# Substitutions in a nanobody directed at an acylphosphatase

The target is an acylphosphatase from unclassified Bacteroidales.

Target sequence: MKENLEIIVSGRVQGVGYRYFAQLKASDHQISGFVRNLPSGEVMVVAEGEQPDLETFLDHLKNGPTRAVVSKVTVSRSPFTGNWTGFSVKY

Starting nanobody, numbered sequentially along the chain: EVQLVESGGGTVQPGGSLRLSCEVSGTIFKIYFAGWDRQAPGKQRELVATIIRRGSPRYADSVKGRFAISRDKDKNTVYLEMNNLKPEDTAVYYCDVILAPANKKRAPESWGQGTQVTVSS

This is the structural model for those sequences.
């Protein structure tokens, strides 16, 4: 079963390679969607894929790249949309 | 072709208020992500406000408490209420949207021309 996740990542997560880390992990786990910085210093991720793959991807986001310090991850779940092909970094 | 048109800028005194609008036309697809960028002369463009689908809007520290972003779901329109304006808010303001399901590789072909906000005594 496929699902849509809207994910907000808080902490020291901008300027540490987080968006490219997210893109790499999305590719590894067949996740479509996008990632972008928020003006608050948070990172937003929209992710779609199979539920097991999404859970693995989410675990990676909770860890982040070496230079990141992830303090909070908020997840909102909704039905799969099919809107995105691939996983892009938005600037 | 999707078009973004910003309006509502102008010249105001410090402490004044303005309401910016961004109309997204040329499509029936919903706005998925909405925000406002600004660029002052000689400065980098910065995202100052954004709406999240589930959760409260997010703001840059420099505008928090003074700016309020909103949208009209029925009209594909994004607003920025700007209060207690300061000289450092002087910039060209641009709307920043991601549309769904208009999930083309390319975002709207161009940014709008923006709307000038000038805060001076």
């Amino acid at each position: 079963m496929k699902e849509n996740l809207e994910i907000i990542v808080s902490g020291r997560v901008q300027g540490v390679g987080y968006r490219y880390f997210a893109q790499l992990k999305a590719s590894d786990h067949q996740i479509s969607g996008f990632v972008r910085n928020l003006p608050s210093g948070e990172v937003m991720v929209v992710a779609e894929g199979e539920q097991p793959d999404l859970e693995t991807f989410l675990d990676h986001l909770k860890n982040g790249p070496t230079r990141a310090v992830v303090s909070k991850v908020t997840v909102s779940r909704s039905p799969f949309t099919g809107n995105w092909t691939g996983f892009s970094v938005k600037y | 072709e999707v078009q973004l048109v910003e309006s509502g800028g102008g010249t105001v005194q410090p402490g004044g208020s303005l309401r910016l609008s961004c109309e997204v036309s040329g499509t029936i697809f919903k706005i998925y992500f909405a925000g406002w960028d600004r660029q002052a002369p000689g400065k980098q463009r910065e995202l100052v406000a954004t709406i999240i689908r589930r959760g409260s809007p997010r703001y840059a520290d420099s505008v928090k408490g003074r700016f309020a972003i909103s949208r009209d779901k029925d009209k594909n329109t994004v607003y920025l209420e700007m209060n207690n304006l300061k000289p450092e808010d002087t910039a060209v303001y641009y709307c920043d949207v991601i549309l769904a399901p208009a999930n083309k590789k390319r975002a709207p072909e161009s940014w709008g021309q923006g709307t000038q906000v000038t805060v001076s005594s």

All structures and binding outcomes described here are computed, and none has been tested experimentally.

## Trial 1: A102R

A102R is expected to weaken the complex relative to the starting design, the first incumbent. In CDR3, Ala102 has no stable partner, and arginine only grazes target Gly82, Asn83 and Trp84. The added charge forms no salt bridge, although the contacts do not explain the loss.

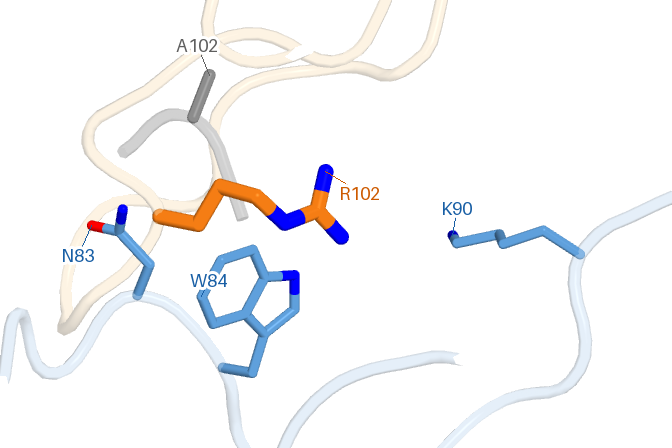
A102R near target Asn83, Trp84 and Lys90, with the old side chain gray, the new one orange and target residues blue. Dashes in these pictures mark polar contacts in a single prediction; the description keeps to bonds found in a majority of the models.

## Trial 2: R54I/D96E

The substitutions under evaluation are R54I/D96E, and the predicted result is looser binding than the incumbent's. In CDR2, Arg54 rests on target Ser76, whereas isoleucine also reaches Glu6, Ile8 and Thr74. In CDR3, glutamate preserves Asp96's salt bridge to target Arg36. Broader packing is not enough, and neither substitution can be blamed individually.

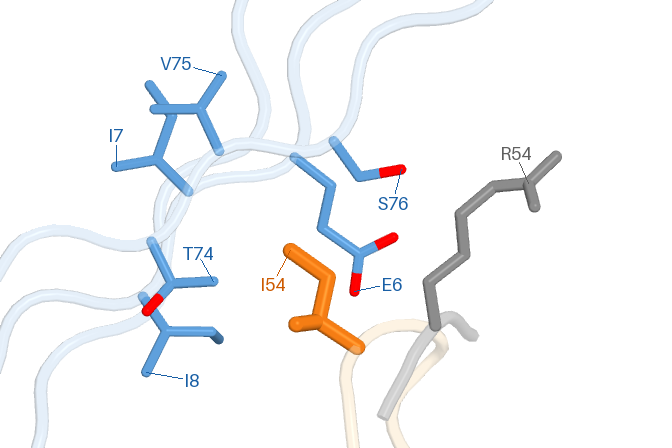
R54I beside target Glu6, Ile8, Thr74 and Ser76.

## Trial 3: F33K

Carrying F33K, the nanobody is probably a far weaker binder. Phe33 in CDR1 lies against target Arg36, Leu38 and Met44, while the lysine variant has no reliable placement. A positive charge plausibly suits neither the nonpolar surface nor the neighbouring arginine.

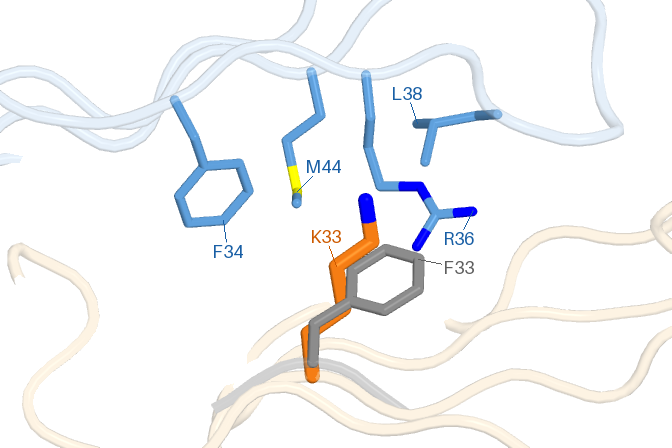
F33K, overlaid on the earlier pose, with target Phe34, Arg36, Leu38 and Met44.

## Trial 4: R58V

Against the incumbent, R58V is predicted to give a poorer binder. Arg58 in CDR2 contacts target Pro39 and Ser40 and forms a salt bridge with Glu42. Valine keeps the first two contacts but cannot pair with the acid, a loss apparently not offset by binder Ile52 reaching target Met44.

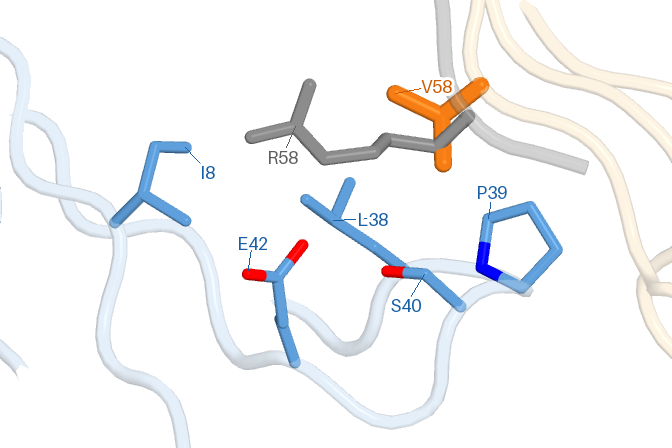
R58V beside target Pro39, Ser40 and Glu42.

## Trial 5: A100I

With A100I, predicted affinity improves, and this variant becomes the incumbent. Ala100 in CDR3 touches only target Asn83, whereas isoleucine also meets Trp84, plausibly burying more nonpolar surface. Elsewhere, binder Leu47 gains contact with target Asn37, and binder Thr50 and Ile52 with target Leu38.

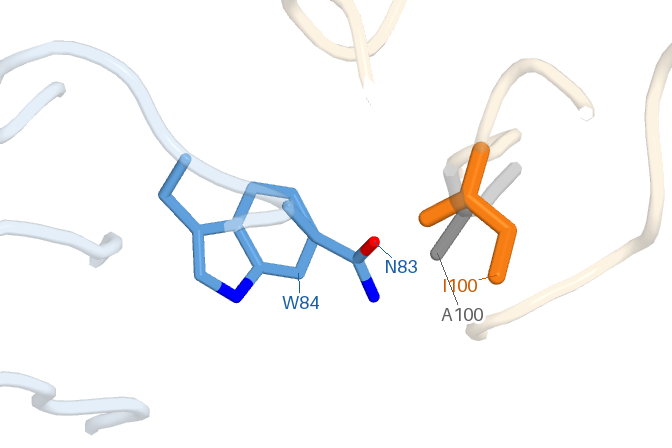
A100I beside target Asn83 and Trp84.

## Trial 6: R58L/Y59I

R58L/Y59I is expected to weaken the complex severely. Leucine removes the charge that pairs with target Glu42, and isoleucine replaces a CDR2 tyrosine that only brushes target Pro39 and Ser40. No dependable binding geometry emerges, so the two effects cannot be separated.

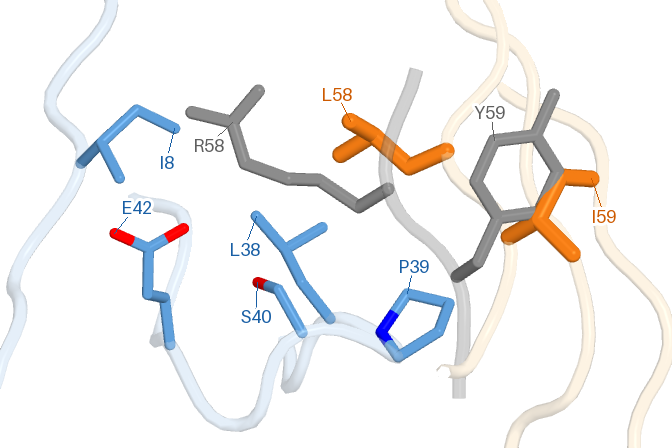
R58L/Y59I with target Leu38, Pro39, Ser40 and Glu42.

## Trial 7: R58M/Y59L

The pair evaluated here is R58M/Y59L, which is modelled as a much looser binder. Methionine approaches arginine in length and flexibility but offers target Glu42 no charge, while leucine removes the aromatic ring at binder position 59. The placement is again unreliable, leaving the cause uncertain.

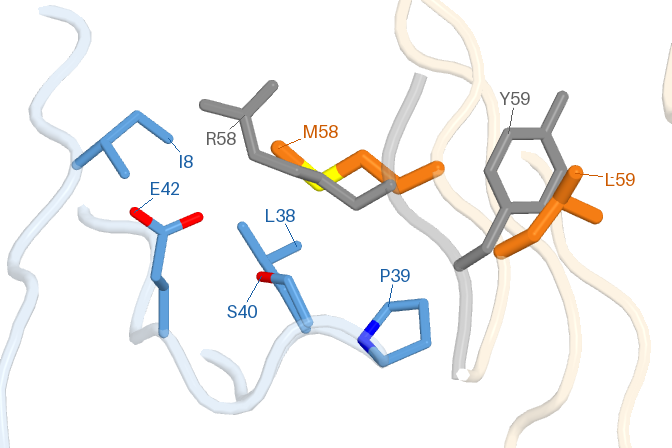
R58M/Y59L with target Leu38, Pro39, Ser40 and Glu42.

## Trial 8: R106Y

Carrying R106Y, the nanobody probably binds about as well as the incumbent, which is retained. Neither side chain at this CDR3 position engages the target consistently. Binder Thr50 and Ile52 lose contact with target Leu38 at little apparent cost.

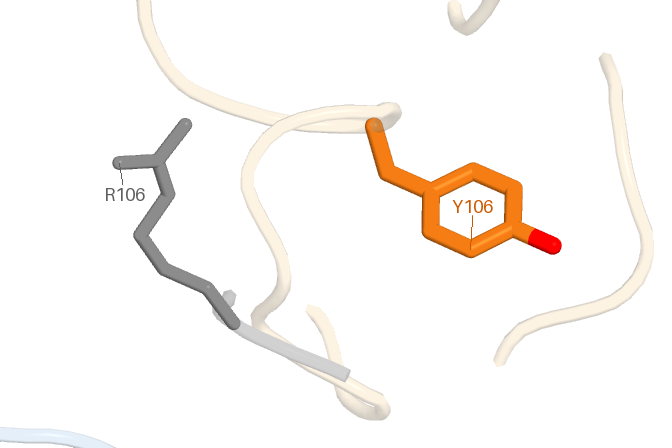
R106Y, with the old binder overlaid on the new pose and no target residue near enough to draw.

## Trial 9: R58Y

Relative to the incumbent, R58Y is predicted to leave a far poorer binder. Tyrosine is bulky and neutral and cannot reproduce the salt bridge to target Glu42. This may contribute, but the variant's position is too uncertain for contacts to be assigned.

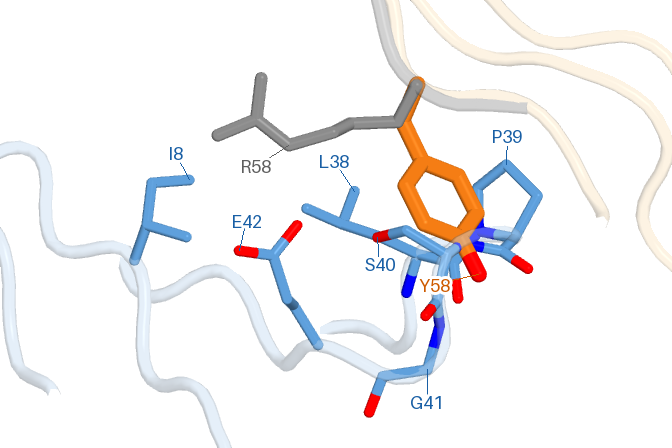
R58Y, overlaid on the earlier pose, near target Pro39, Ser40 and Glu42.

## Trial 10: Y32W/K105T

For Y32W/K105T, predicted affinity declines. In CDR1, tryptophan keeps Tyr32's packing against target Phe34, Val46 and Trp84 but loses its hydrogen bond to Glu6. Binder Leu47 and Thr50 also lose contacts around target Leu38. CDR3 position 105 has no lasting contact as lysine or threonine, so the missing hydroxyl at 32 is a plausible, though unisolated, cause.

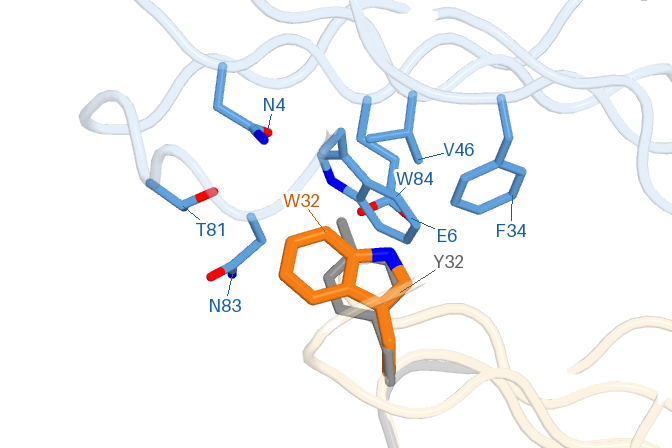
Y32W among target Glu6, Phe34, Val46 and Trp84.

## Trial 11: R54S/R58Y

R54S/R58Y is expected to weaken the complex. Arg54 lies only loosely against target Glu6, Ser76 and Ser78 in this incumbent, and serine merely skims Glu6. Tyr58 covers target Ile8, Leu38, Pro39 and Ser40 but lacks the Glu42 salt bridge. The contacts do not explain why the penalty is milder than for R58Y alone.

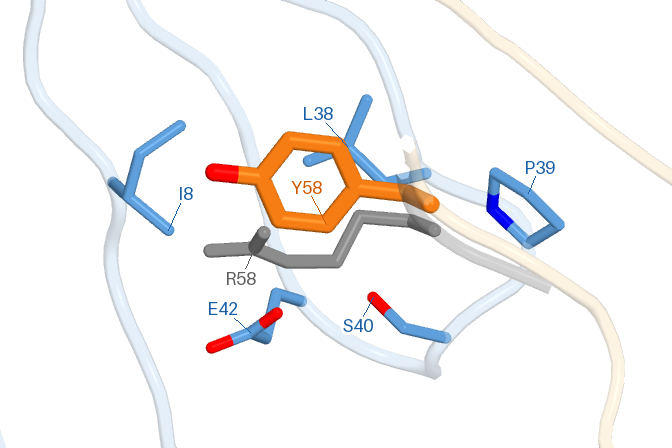
R58Y beside target Ile8, Leu38, Pro39, Ser40 and Glu42.

## Trial 12: F33Y

The substitution considered is F33Y, and the model indicates looser binding. Tyrosine keeps target Arg36 and Met44 but loses Leu38. Binder Tyr32 and Arg53 also lose their hydrogen bond and salt bridge, respectively, to target Glu6. The added hydroxyl may fit this largely nonpolar site poorly and shift the neighbouring loops.

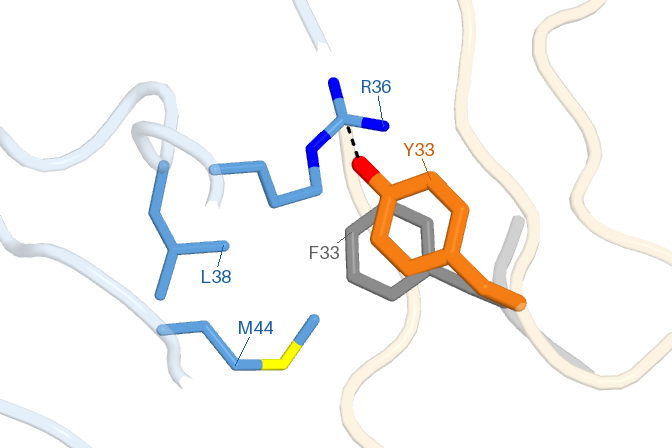
F33Y against target Arg36, Leu38 and Met44.

## Trial 13: R58N

Carrying R58N, the nanobody is probably a weaker binder. Asparagine contacts target Leu38, Pro39 and Ser40, and hydrogen-bonds to Glu42 and to Ser40, including its backbone. Binder Ile52 shifts from target Leu38 to Met44, and binder Leu47 and Thr50 each lose a contact. Neutral hydrogen bonds appear not to replace the ion pair.

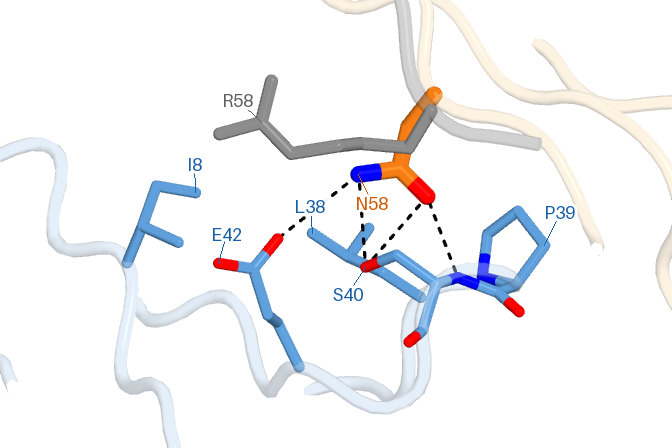
R58N beside target Leu38, Pro39, Ser40 and Glu42.

## Trial 14: F33L

Against the incumbent, F33L is predicted to give a better binder, and it is carried forward with A100I. Like tyrosine, leucine contacts target Arg36 and Met44 without Leu38, but it preserves the binder's polar links to target Glu6. No added contact explains the gain; a smaller nonpolar side chain may simply fit more comfortably.

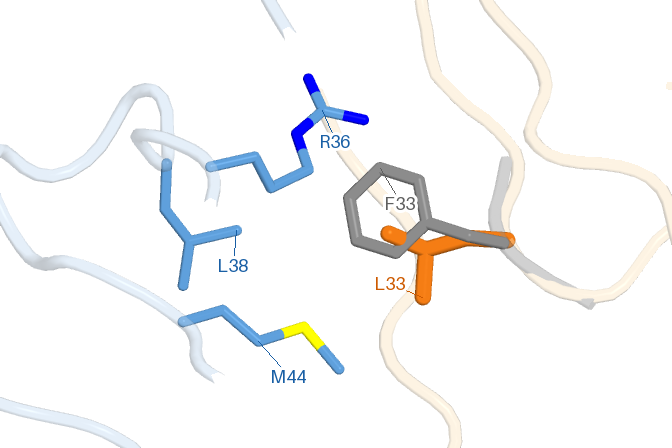
F33L against target Arg36, Leu38 and Met44.

## Trial 15: R54H

With R54H, predicted affinity is essentially unaltered, and the incumbent stands. Arg54 now forms a salt bridge with target Glu6 and rests on Ser76. Histidine contacts both and hydrogen-bonds to Glu6, while binder Tyr32 and Arg53 lose their links to that glutamate. The gains and losses seem to balance.

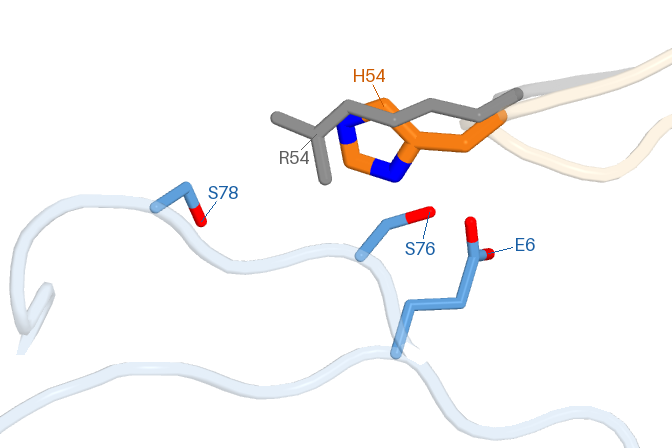
R54H beside target Glu6, Ser76 and Ser78.

## Trial 16: I52L/G55F

I52L/G55F is expected to strengthen the complex, and both CDR2 substitutions enter the incumbent. Leucine keeps Ile52's contact with target Leu38 and adds Met44. Gly55 has no stable contact, whereas phenylalanine spreads over target Glu6, Ile8, Thr74 and Ser76. Binder Arg54 gains hydrogen bonds to target Asn4 and the Ser76 backbone, while binder Arg53 and Arg58 lose some packing but keep their salt bridges. Greater coverage of the strands plausibly helps, though neither substitution is isolated.

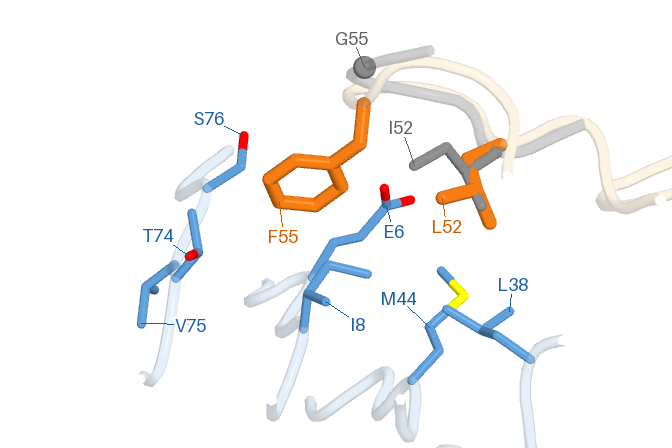
I52L/G55F against target Glu6, Ile8, Leu38, Met44, Thr74 and Ser76.

## Trial 17: R58F

The substitution assessed is R58F, and the computed result is much looser binding than the incumbent's. Phenylalanine covers target Ile8, Leu38, Pro39 and Ser40 but forfeits the Glu42 salt bridge. Binder Leu52, Arg53 and Arg54 also lose interactions with target Leu38, Glu6 and Ser76, respectively, suggesting a wider disturbance of CDR2.

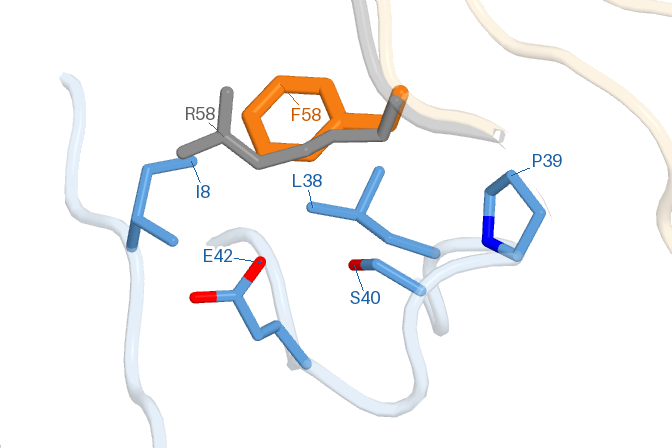
R58F beside target Ile8, Leu38, Pro39, Ser40 and Glu42.

## The resulting design and the target's preferences

The best design carries F33L/I52L/G55F/A100I. It has a confidently modelled interface and is predicted to bind far better than the starting nanobody.

Final sequence: EVQLVESGGGTVQPGGSLRLSCEVSGTIFKIYLAGWDRQAPGKQRELVATILRRFSPRYADSVKGRFAISRDKDKNTVYLEMNNLKPEDTAVYYCDVILIPANKKRAPESWGQGTQVTVSS

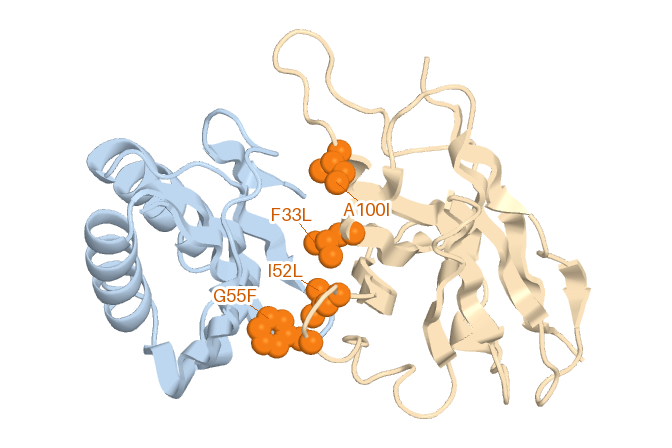
The final complex, with the target pale blue, the binder pale orange and the substituted side chains as orange spheres.

The predictions favor added nonpolar packing that preserves existing polar anchors. At binder position 33, they favor leucine against target Met44 over phenylalanine, tyrosine and especially lysine. Isoleucine at 100 suits target Asn83 and Trp84, alongside binder Ile98. Leu52 and Phe55 are favored as a pair, covering target Leu38 and Met44 and the strand surface around Ile8 and Thr74.

Among the anchors, the predictions most clearly favor binder Arg58 opposite target Glu42, since every variant replacing it fares worse. They also support retaining binder Tyr32, Arg53 and Arg54 around target Glu6, with histidine tolerated at 54 before I52L/G55F, and binder Asp96 opposite target Arg36. Substitutions at binder positions 102 and 106, which scarcely reach the target, bring no predicted benefit. Above all, the predictions argue against placing a positive charge at 33 or trading the salt bridge at 58 for extra packing or neutral hydrogen bonds.